Target, a SpoIIAA-like protein from Pontibacter: MVPEAPDYIVIKIKEEDKLLSNVWQRSVTSEEYRAGLSLVKQYLLQHDIHLWLADSRKLANVTFEDQQWLIKKLVPELLTSKLQKIARVMHADVFTYISFEQQMERAYQNHPILAETAQFTSVEAALSWLYLKG

Starting antibody Fv (heavy chain H: and light chain L:, each numbered sequentially; target residues take no prefix): VH: DVQLQESGPSLVKPSQTLSLTCSVTGDSITRNYWSWIRKFPGNRLEYMGFVNNRGNTFYNPSLKSRISITRDTSKNQYYLDLNSVTTEDTATYYCANLGLSYWGQGTLVTVSA VL: DIVLTQSPATLSVTPGNSVSLSCRASQSVVSSLHWYQQKSHESPRLLIKYANTLQSGIPSRFSGSGSGTDFTLSINSVETEDFGMYFCQQDFSENDTFGGGTKLEIK

This is the structural model for those sequences.
């Protein structure tokens, strides 16, 4: 299904695969970034989602403050979700995405249920990894 | 089945520290984020802050200089300390999870001389 | 902080009639707007999450609508156990805020 969303983000849910995909359509403001991720969080929690594909290749202007907002507002509820794998698709030259994975690991450090995370430069590679068992 | 229960003194003198305990049963406090909320006379609710699954905190900016939220994982408890209280801190204090779907019963704390 | 303004402050209704409660945000919270009921001497109870998602155990006569800045809680055919305070809350911004509440009372 394709939930209703603003023009800067497309969200697709493939229920048979328990997969949510979001594709950023352009660079966004901090307000748009946070609004789009709030919708993604809502759908991740309201549906039986095990696999999350975040295609951020067009996302260029994520600030440090936006990342801190994400850590405060998205990560805590992911601890109660059914997520098993998170794949991020980014351009190879995006400097700050490594910091996000380190922050996710620190948030989960004392929790035995952790979603695996990985970064890719293509949707095809991300999907292949998401569908691997184990 | 998660349950939360507040405990602590019901009367605190001005300039003292208000100290409350939240006891959590039915889950480990290391598996979630835990909040404090208060309701003033006149039904105004204020979010005070949280402690996360690693012991890190967020505090409402209006309280940041006076508030401390801590935890003791061996007792499965987390705590509120509010320093330098005034009569304006008189309220019913609640503990809750971050998503505010589980609440304690609430405890009234009166600040008066 | 995002200010949530609830109206009316008090709403008197005869059981069996339907009502709507308003919550207006000072800036967009997208759909991160939640509704709580609080009866006398009880803790708040979560009714609706994300503007329109009815929580488990909440009667189907409750519903929510809206997005952005304007939100509505509706109660079809009010029952006597529905009287009490209703609060909206947003968790979109870094600091969560609550509305001032609407008191639903018997007419």
């Amino acid at each position: 299904m394709v939930p209703e969303a603003p023009d800067y983000i497309v969200i697709k849910i493939k229920e048979e695969d328990k997969l949510l995909s979001n594709v950023w359509q352009r660079s966004v403001t901090s307000e748009e970034y946070r609004a789009g991720l709030s919708l993604v969080k809502q759908y991740l929690l309201q549906h039986d989602i095990h696999l999350w594909l975040a295609d951020s290749r067009k996302l260029a202007n994520v600030t440090f403050e936006d990342q801190q907002w994400l850590i405060k507002k998205l990560v805590p509820e992911l601890l109660t979700s059914k997520l098993q794998k998170i794949a991020r698709v980014m351009h190879a030259d995006v400097f700050t995405y490594i910091s996000f994975e380190q922050q996710m690991e620190r948030a989960y450090q004392n929790h035995p249920i952790l979603a695996e995370t990985a970064q890719f430069t293509s949707v095809e590679a991300a999907l292949s990894w998401l569908y691997l068992k184990g | 089945d998660v349950q939360l229960q507040e405990s602590g003194p019901s009367l605190v003198k001005p300039s003292q520290t208000l100290s409350l305990t939240c006891s959590v049963t039915g889950d480990s406090i290391t598996r979630n984020y835990w909040s404090w909320i208060r309701k003033f006379p006149g039904n105004r609710l204020e979010y005070m802050g949280f402690v996360n699954n690693r012991g890190n905190t967020f505090y409402n900016p209006s309280l940041k200089s006076r508030i401390s939220i801590t935890r003791d994982t061996s007792k499965n408890q987390y705590y509120l300390d509010l320093n330098s209280v005034t009569t304006e801190d008189t309220a019913t204090y609640y503990c809750a999870n971050l998503g505010l779907s589980y609440w304690g019963q609430g405890t009234l704390v009166t600040v008066s001389a | 902080d995002i200010v949530l303004t609830q109206s009316p402050a008090t709403l008197s209704v005869t059981p069996g009639n339907s009502v709507s409660l308003s919550c207006r945000a000072s800036q967009s919270v997208v759909s991160s707007l939640h509704w709580y009921q609080q009866k006398s001497h009880e803790s708040p109870r979560l009714l609706i999450k994300y503007a329109n998602t009815l929580q488990s155990g909440i009667p189907s006569r409750f519903s929510g609508s809206g997005s952005g800045t304007d939100f509505t809680l509706s109660i079809n055919s009010v029952e006597t156990e529905d009287f009490g305070m209703y609060f909206c809350q947003q968790d979109f911004s870094e600091n969560d805020t609550f509305g001032g509440g609407t008191k639903l009372e018997i007419k």

Every structure and effect on binding described here is computed, not measured.

## Mutant 1

Q: L:S31 in CDR-L1 hydrogen-bonds to Q42 on a target helix. What does L:S31→F do?

A: Predicted affinity decreases, and the starting design remains the parent sequence. The mutant cannot be placed reliably. Phenylalanine lacks the bonding hydroxyl and is probably too bulky here.

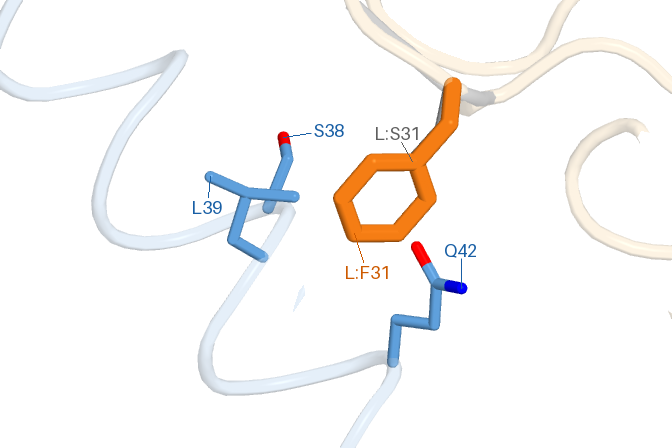
L:S31→F overlaid on the parent's pose near S38, L39 and Q42, with the old side chain gray, the new one orange and target residues blue. Throughout, dashed lines are the polar contacts of just the one model drawn; a bond that most other predictions lack is treated as absent in the text.

## Mutant 2

Q: H:R54 in CDR-H2 only grazes the target's loop residues Q109 and N110. How does H:R54→E fare?

A: Predicted affinity rises sharply, making this the new parent sequence. The glutamate just brushes N110, while L:Y50 gains packing against Q46. These contacts hardly explain so large a gain, though an acid may suit the neighborhood of R106 better than another positive charge.

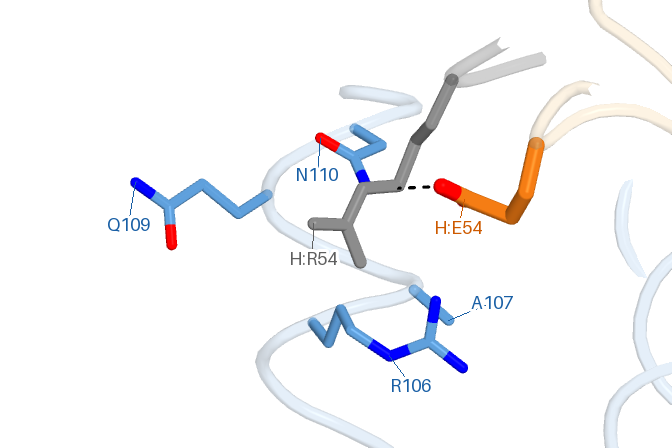
H:R54→E with R106, A107, Q109 and N110.

## Mutant 3

Q: L:E94 in CDR-L3 forms a salt bridge with K72. What follows from L:E94→Q?

A: The substitution is predicted to be severely damaging and is discarded. No dependable binding arrangement emerges. Glutamine keeps the size but not the charge, suggesting that negative charge matters near K72 and K73.

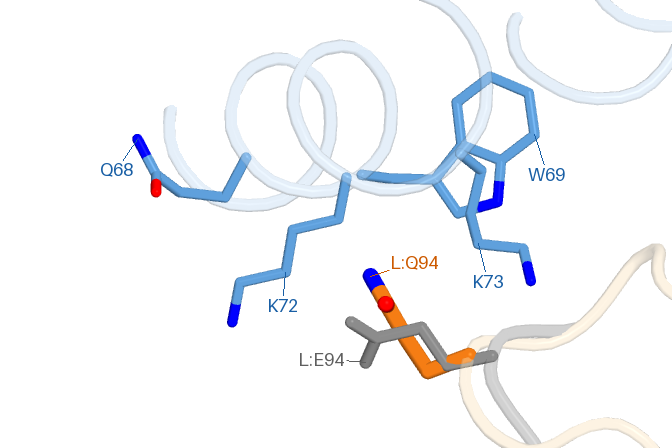
L:E94→Q with Q68, W69, K72 and K73.

## Mutant 4

Q: L:S31 hydrogen-bonds to Q42, and L:S93 makes a backbone hydrogen bond to K73. What happens with L:S31→T plus L:S93→A?

A: Predicted affinity increases, and both are carried forward. Both hydrogen bonds survive: threonine retains a hydroxyl, and a backbone bond needs no serine side chain. With contacts unchanged, the source of the gain is unclear.

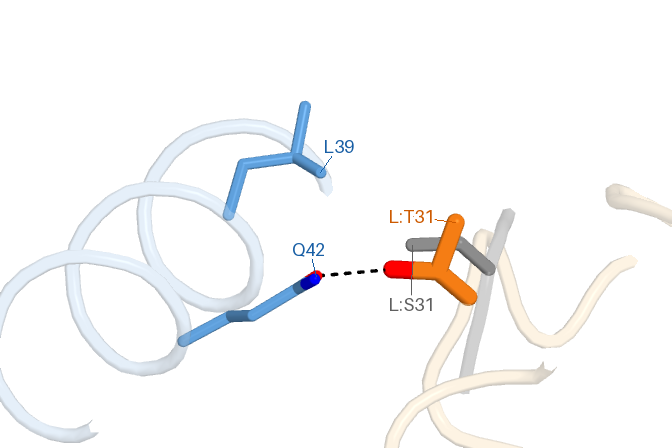
L:S31→T with L39 and Q42.

## Mutant 5

Q: L:V30 packs against A35 and L39. L:D91 makes a backbone hydrogen bond to K73 but lies near the like-charged E77. How do L:V30→W and L:D91→Q perform together?

A: The calculation strongly disfavors the pair, so the parent sequence stands. The mutant's placement is uncertain. Tryptophan may overfill the valine's space, or losing the aspartate may cost attraction to nearby lysines.

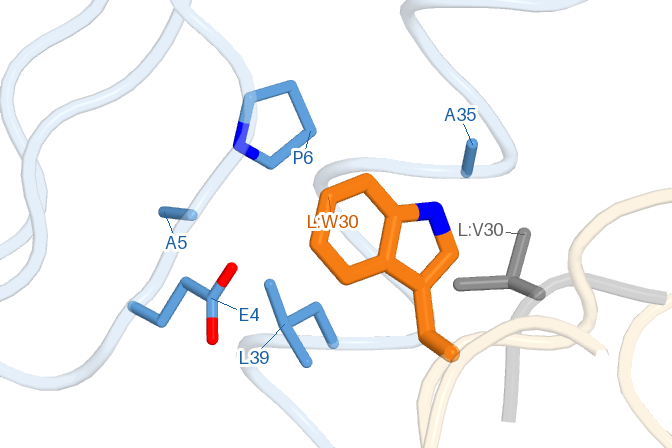
L:V30→W with E4, A5, P6, A35 and L39.

## Mutant 6

Q: H:N53 rests against L79, while L:D91 and L:A93 make backbone hydrogen bonds to K73. What comes of H:N53→H, L:D91→N and L:A93→M?

A: Predicted affinity falls steeply, and none is kept. The antibody shifts: H:H53 meets Y108 and I113, L:N91 makes a backbone bond to K41, and L:M93 touches A35. Despite some new contacts, both bonds to K73 disappear, as does the L:T53 bond to Q46. Displacement of CDR-L3 plausibly explains the loss, but no single substitution can be blamed.

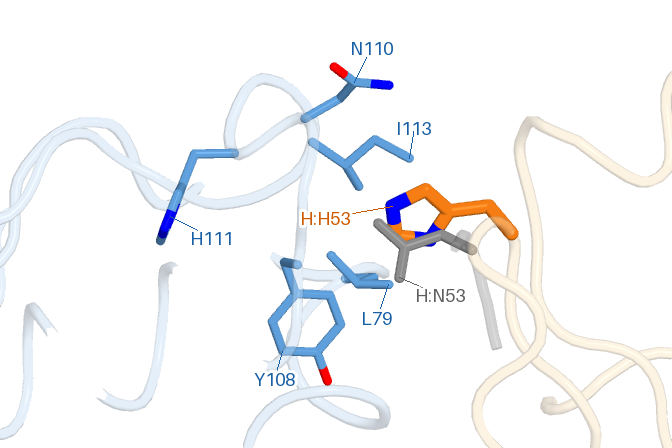
H:N53→H with L79, Y108, N110, H111 and I113.

## Mutant 7

Q: L:S32 in CDR-L1 makes only glancing contact with S38. What is the effect of L:S32→L?

A: This mutant scores far below the parent sequence and is dropped. It yields no trustworthy model of the complex. Leucine probably crowds the helix, so a light contact need not mean spare room.

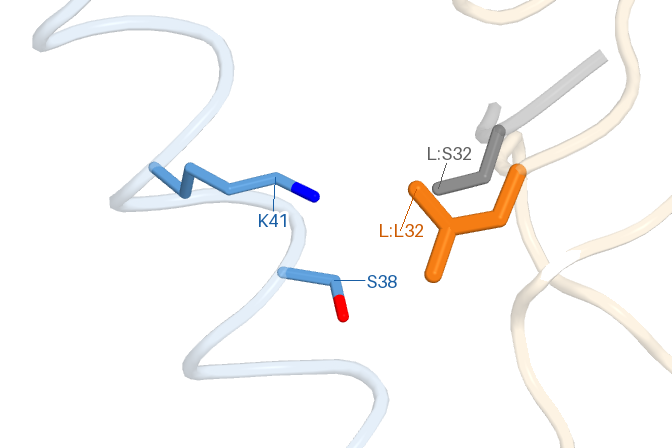
L:S32→L with S38 and K41.

## Mutant 8

Q: H:N53 touches L79, L:Y50 lies against Q42 and Q46, and L:D96 forms a salt bridge with K73. What do H:N53→D, L:Y50→R and L:D96→N do?

A: Predicted affinity decreases greatly, leaving the parent sequence in place. The mutant finds no convincing position on the target. Likely costs include a charge beside a leucine, the lost aromatic ring and the lost acid at K73, though their shares are unknown.

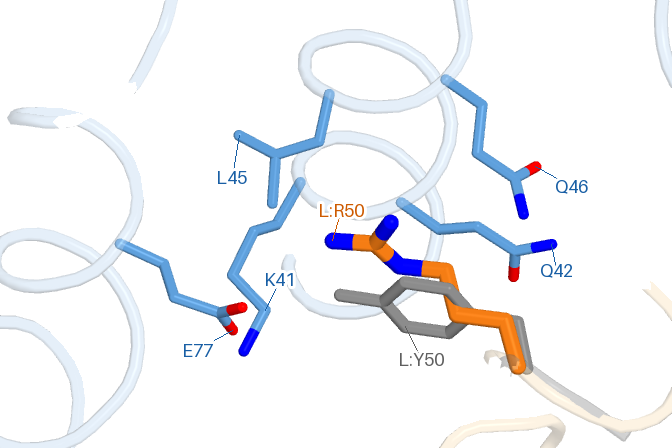
L:Y50→R overlaid on the parent's pose, with K41, Q42, L45, Q46 and E77.

## Mutant 9

Q: H:Y33 in CDR-H1 packs against P76 and L79, while L:N52 has no consistent target contact. How does H:Y33→F with L:N52→S compare?

A: The pair is predicted to be tolerated without clear gain and is not adopted. H:F33 contacts P76, Y108 and H111, suggesting that the hydroxyl is dispensable, and L:S52 stays clear of the target. L:E94 trades its K72 salt bridge for a backbone bond, so its charge may help even without direct pairing.

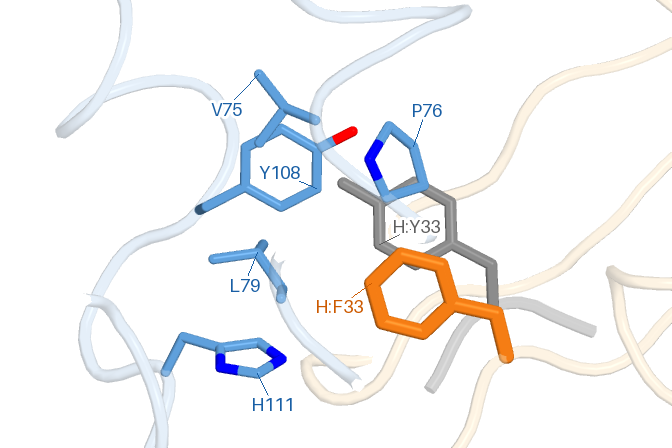
H:Y33→F with V75, P76, L79, Y108 and H111.

## Mutant 10

Q: L:F92 in CDR-L3 packs against R34, A35, S38 and W69, and makes a backbone hydrogen bond to W69. What does L:F92→L bring?

A: Predicted affinity falls a long way, and phenylalanine stays. Leucine keeps only the backbone bond; L:V30 also loses L39, and L:D91 its bond to K73. The broad ring apparently fills a space between helices and steadies its neighbors.

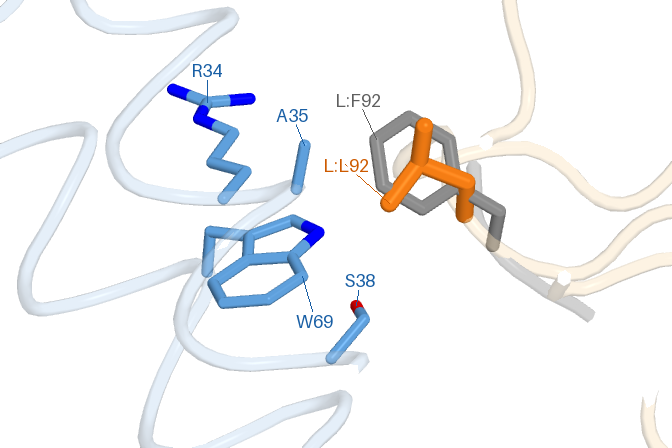
L:F92→L with R34, A35, S38 and W69.

## Mutant 11

Q: H:Y33 sits on P76 and L79, and H:G55 in CDR-H2 has no regular target contact. What results from H:Y33→F with H:G55→R?

A: The combination is predicted to be advantageous and becomes the parent sequence. H:F33 spans P76, L79, T80, Y108 and H111, H:R55 reaches Q109, and H:N56 meets Y108. Wider packing probably helps. Since H:Y33→F brings no clear gain in mutant 9, the arginine may contribute, but it is never tested alone.

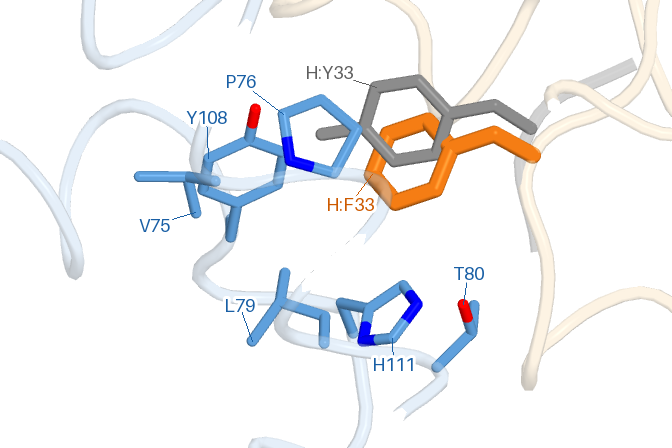
H:Y33→F with V75, P76, L79, T80, Y108 and H111.

## Mutant 12

Q: H:N52 grazes H111, H:G99 in CDR-H3 has no stable contact, and L:T53 hydrogen-bonds to Q46. How do H:N52→L, H:G99→S and L:T53→S fare?

A: The mutant scores above the parent sequence and replaces it. H:L52 packs against P76 and Y108, while H:S99 and L:S53 merely brush E77 and Q46, respectively. H:N53 gains a hydrogen bond to the A107 backbone and L:S32 one to S38, though H:N56 leaves Y108. The nonpolar packing and new bonds may together outweigh the lost Q46 bond.

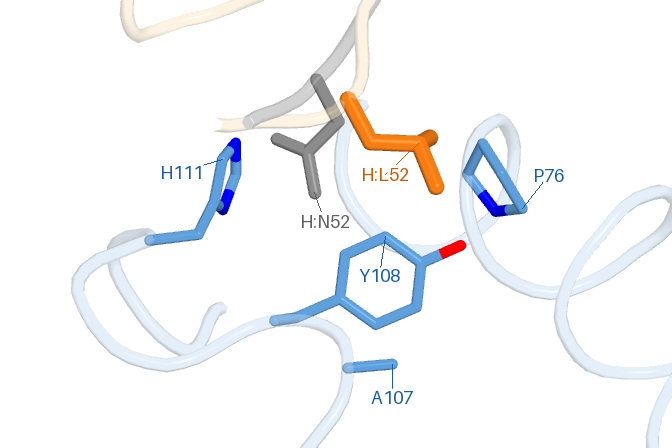
H:N52→L with P76, A107, Y108 and H111.

## Mutant 13

Q: H:F33 covers the patch around P76 and Y108, H:S99 skims E77, and L:S53 skims Q46. What happens with H:F33→M, H:S99→M and L:S53→P?

A: Predicted affinity decreases, and all three are set aside. H:M33 holds only P76 and L79, H:M99 packs against E77, and L:P53 still skims Q46. H:L52 slides from P76 to H111, and the bonds to A107 and S38 vanish. Losing the ring may loosen this patch, though the other substitutions could share responsibility.

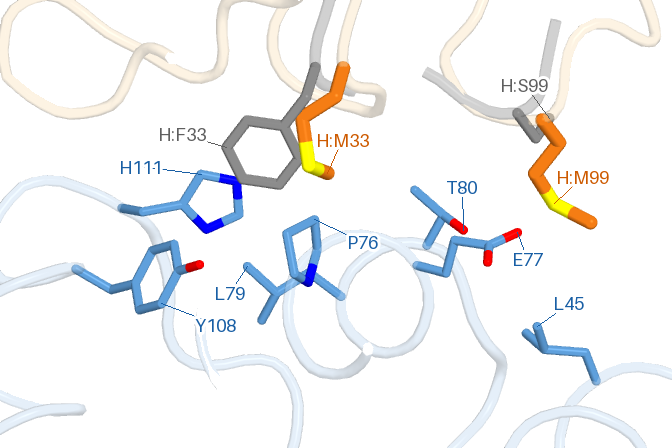
H:F33→M and H:S99→M with L45, P76, E77, L79, T80, Y108 and H111.

## Mutant 14

Q: H:F33 contacts P76, L79, T80, Y108 and H111, whereas H:T57 makes no lasting contact. What do H:F33→Y and H:T57→P change?

A: Predicted affinity is about level, so the parent sequence is retained. Tyrosine keeps P76, Y108 and H111, H:F50 picks up P76, and the proline stays off the target. Either aromatic ring seems to serve.

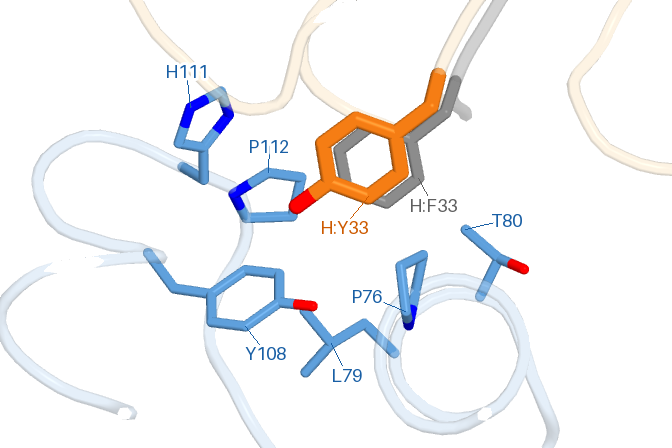
H:F33→Y with P76, L79, T80, Y108, H111 and P112.

## The resulting design

Mutant 12 is the best overall, with a confidently modelled interface and predicted affinity far above the start. It carries H:Y33→F, H:N52→L, H:R54→E, H:G55→R, H:G99→S, L:S31→T, L:S93→A and L:T53→S.

Final sequence: VH: DVQLQESGPSLVKPSQTLSLTCSVTGDSITRNFWSWIRKFPGNRLEYMGFVLNERNTFYNPSLKSRISITRDTSKNQYYLDLNSVTTEDTATYYCANLSLSYWGQGTLVTVSA VL: DIVLTQSPATLSVTPGNSVSLSCRASQSVVTSLHWYQQKSHESPRLLIKYANSLQSGIPSRFSGSGSGTDFTLSINSVETEDFGMYFCQQDFAENDTFGGGTKLEIK

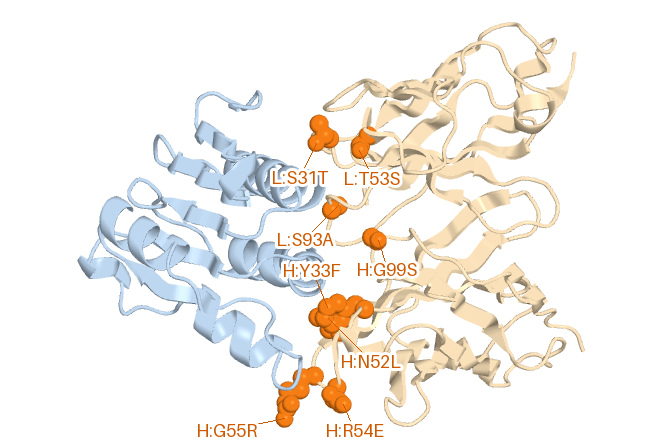
The final complex, with the target pale blue, the binder pale orange and side chains that differ from the start as orange spheres.

## What this target wants

On the light chain, the predictions favor phenylalanine at L:92 against R34, A35, S38 and W69, and small hydroxyl side chains at L:31 and L:32 for Q42 and S38. They favor an acidic CDR-L3 near K72 and K73, with L:E94 the clearest case. L:D91, L:D96, L:V30 and L:Y50 seem worth keeping, though they are changed only in combinations.

On the heavy chain, the preferred designs cover the P76 and Y108 patch with an aromatic at H:33 and leucines at H:52 and H:98, bond H:N53 to the A107 backbone, and carry glutamate rather than arginine at H:54.

The calculation disfavors bulk in CDR-L1, neutralizing the CDR-L3 acids, and combinations that replace interface aromatics with nonaromatic side chains.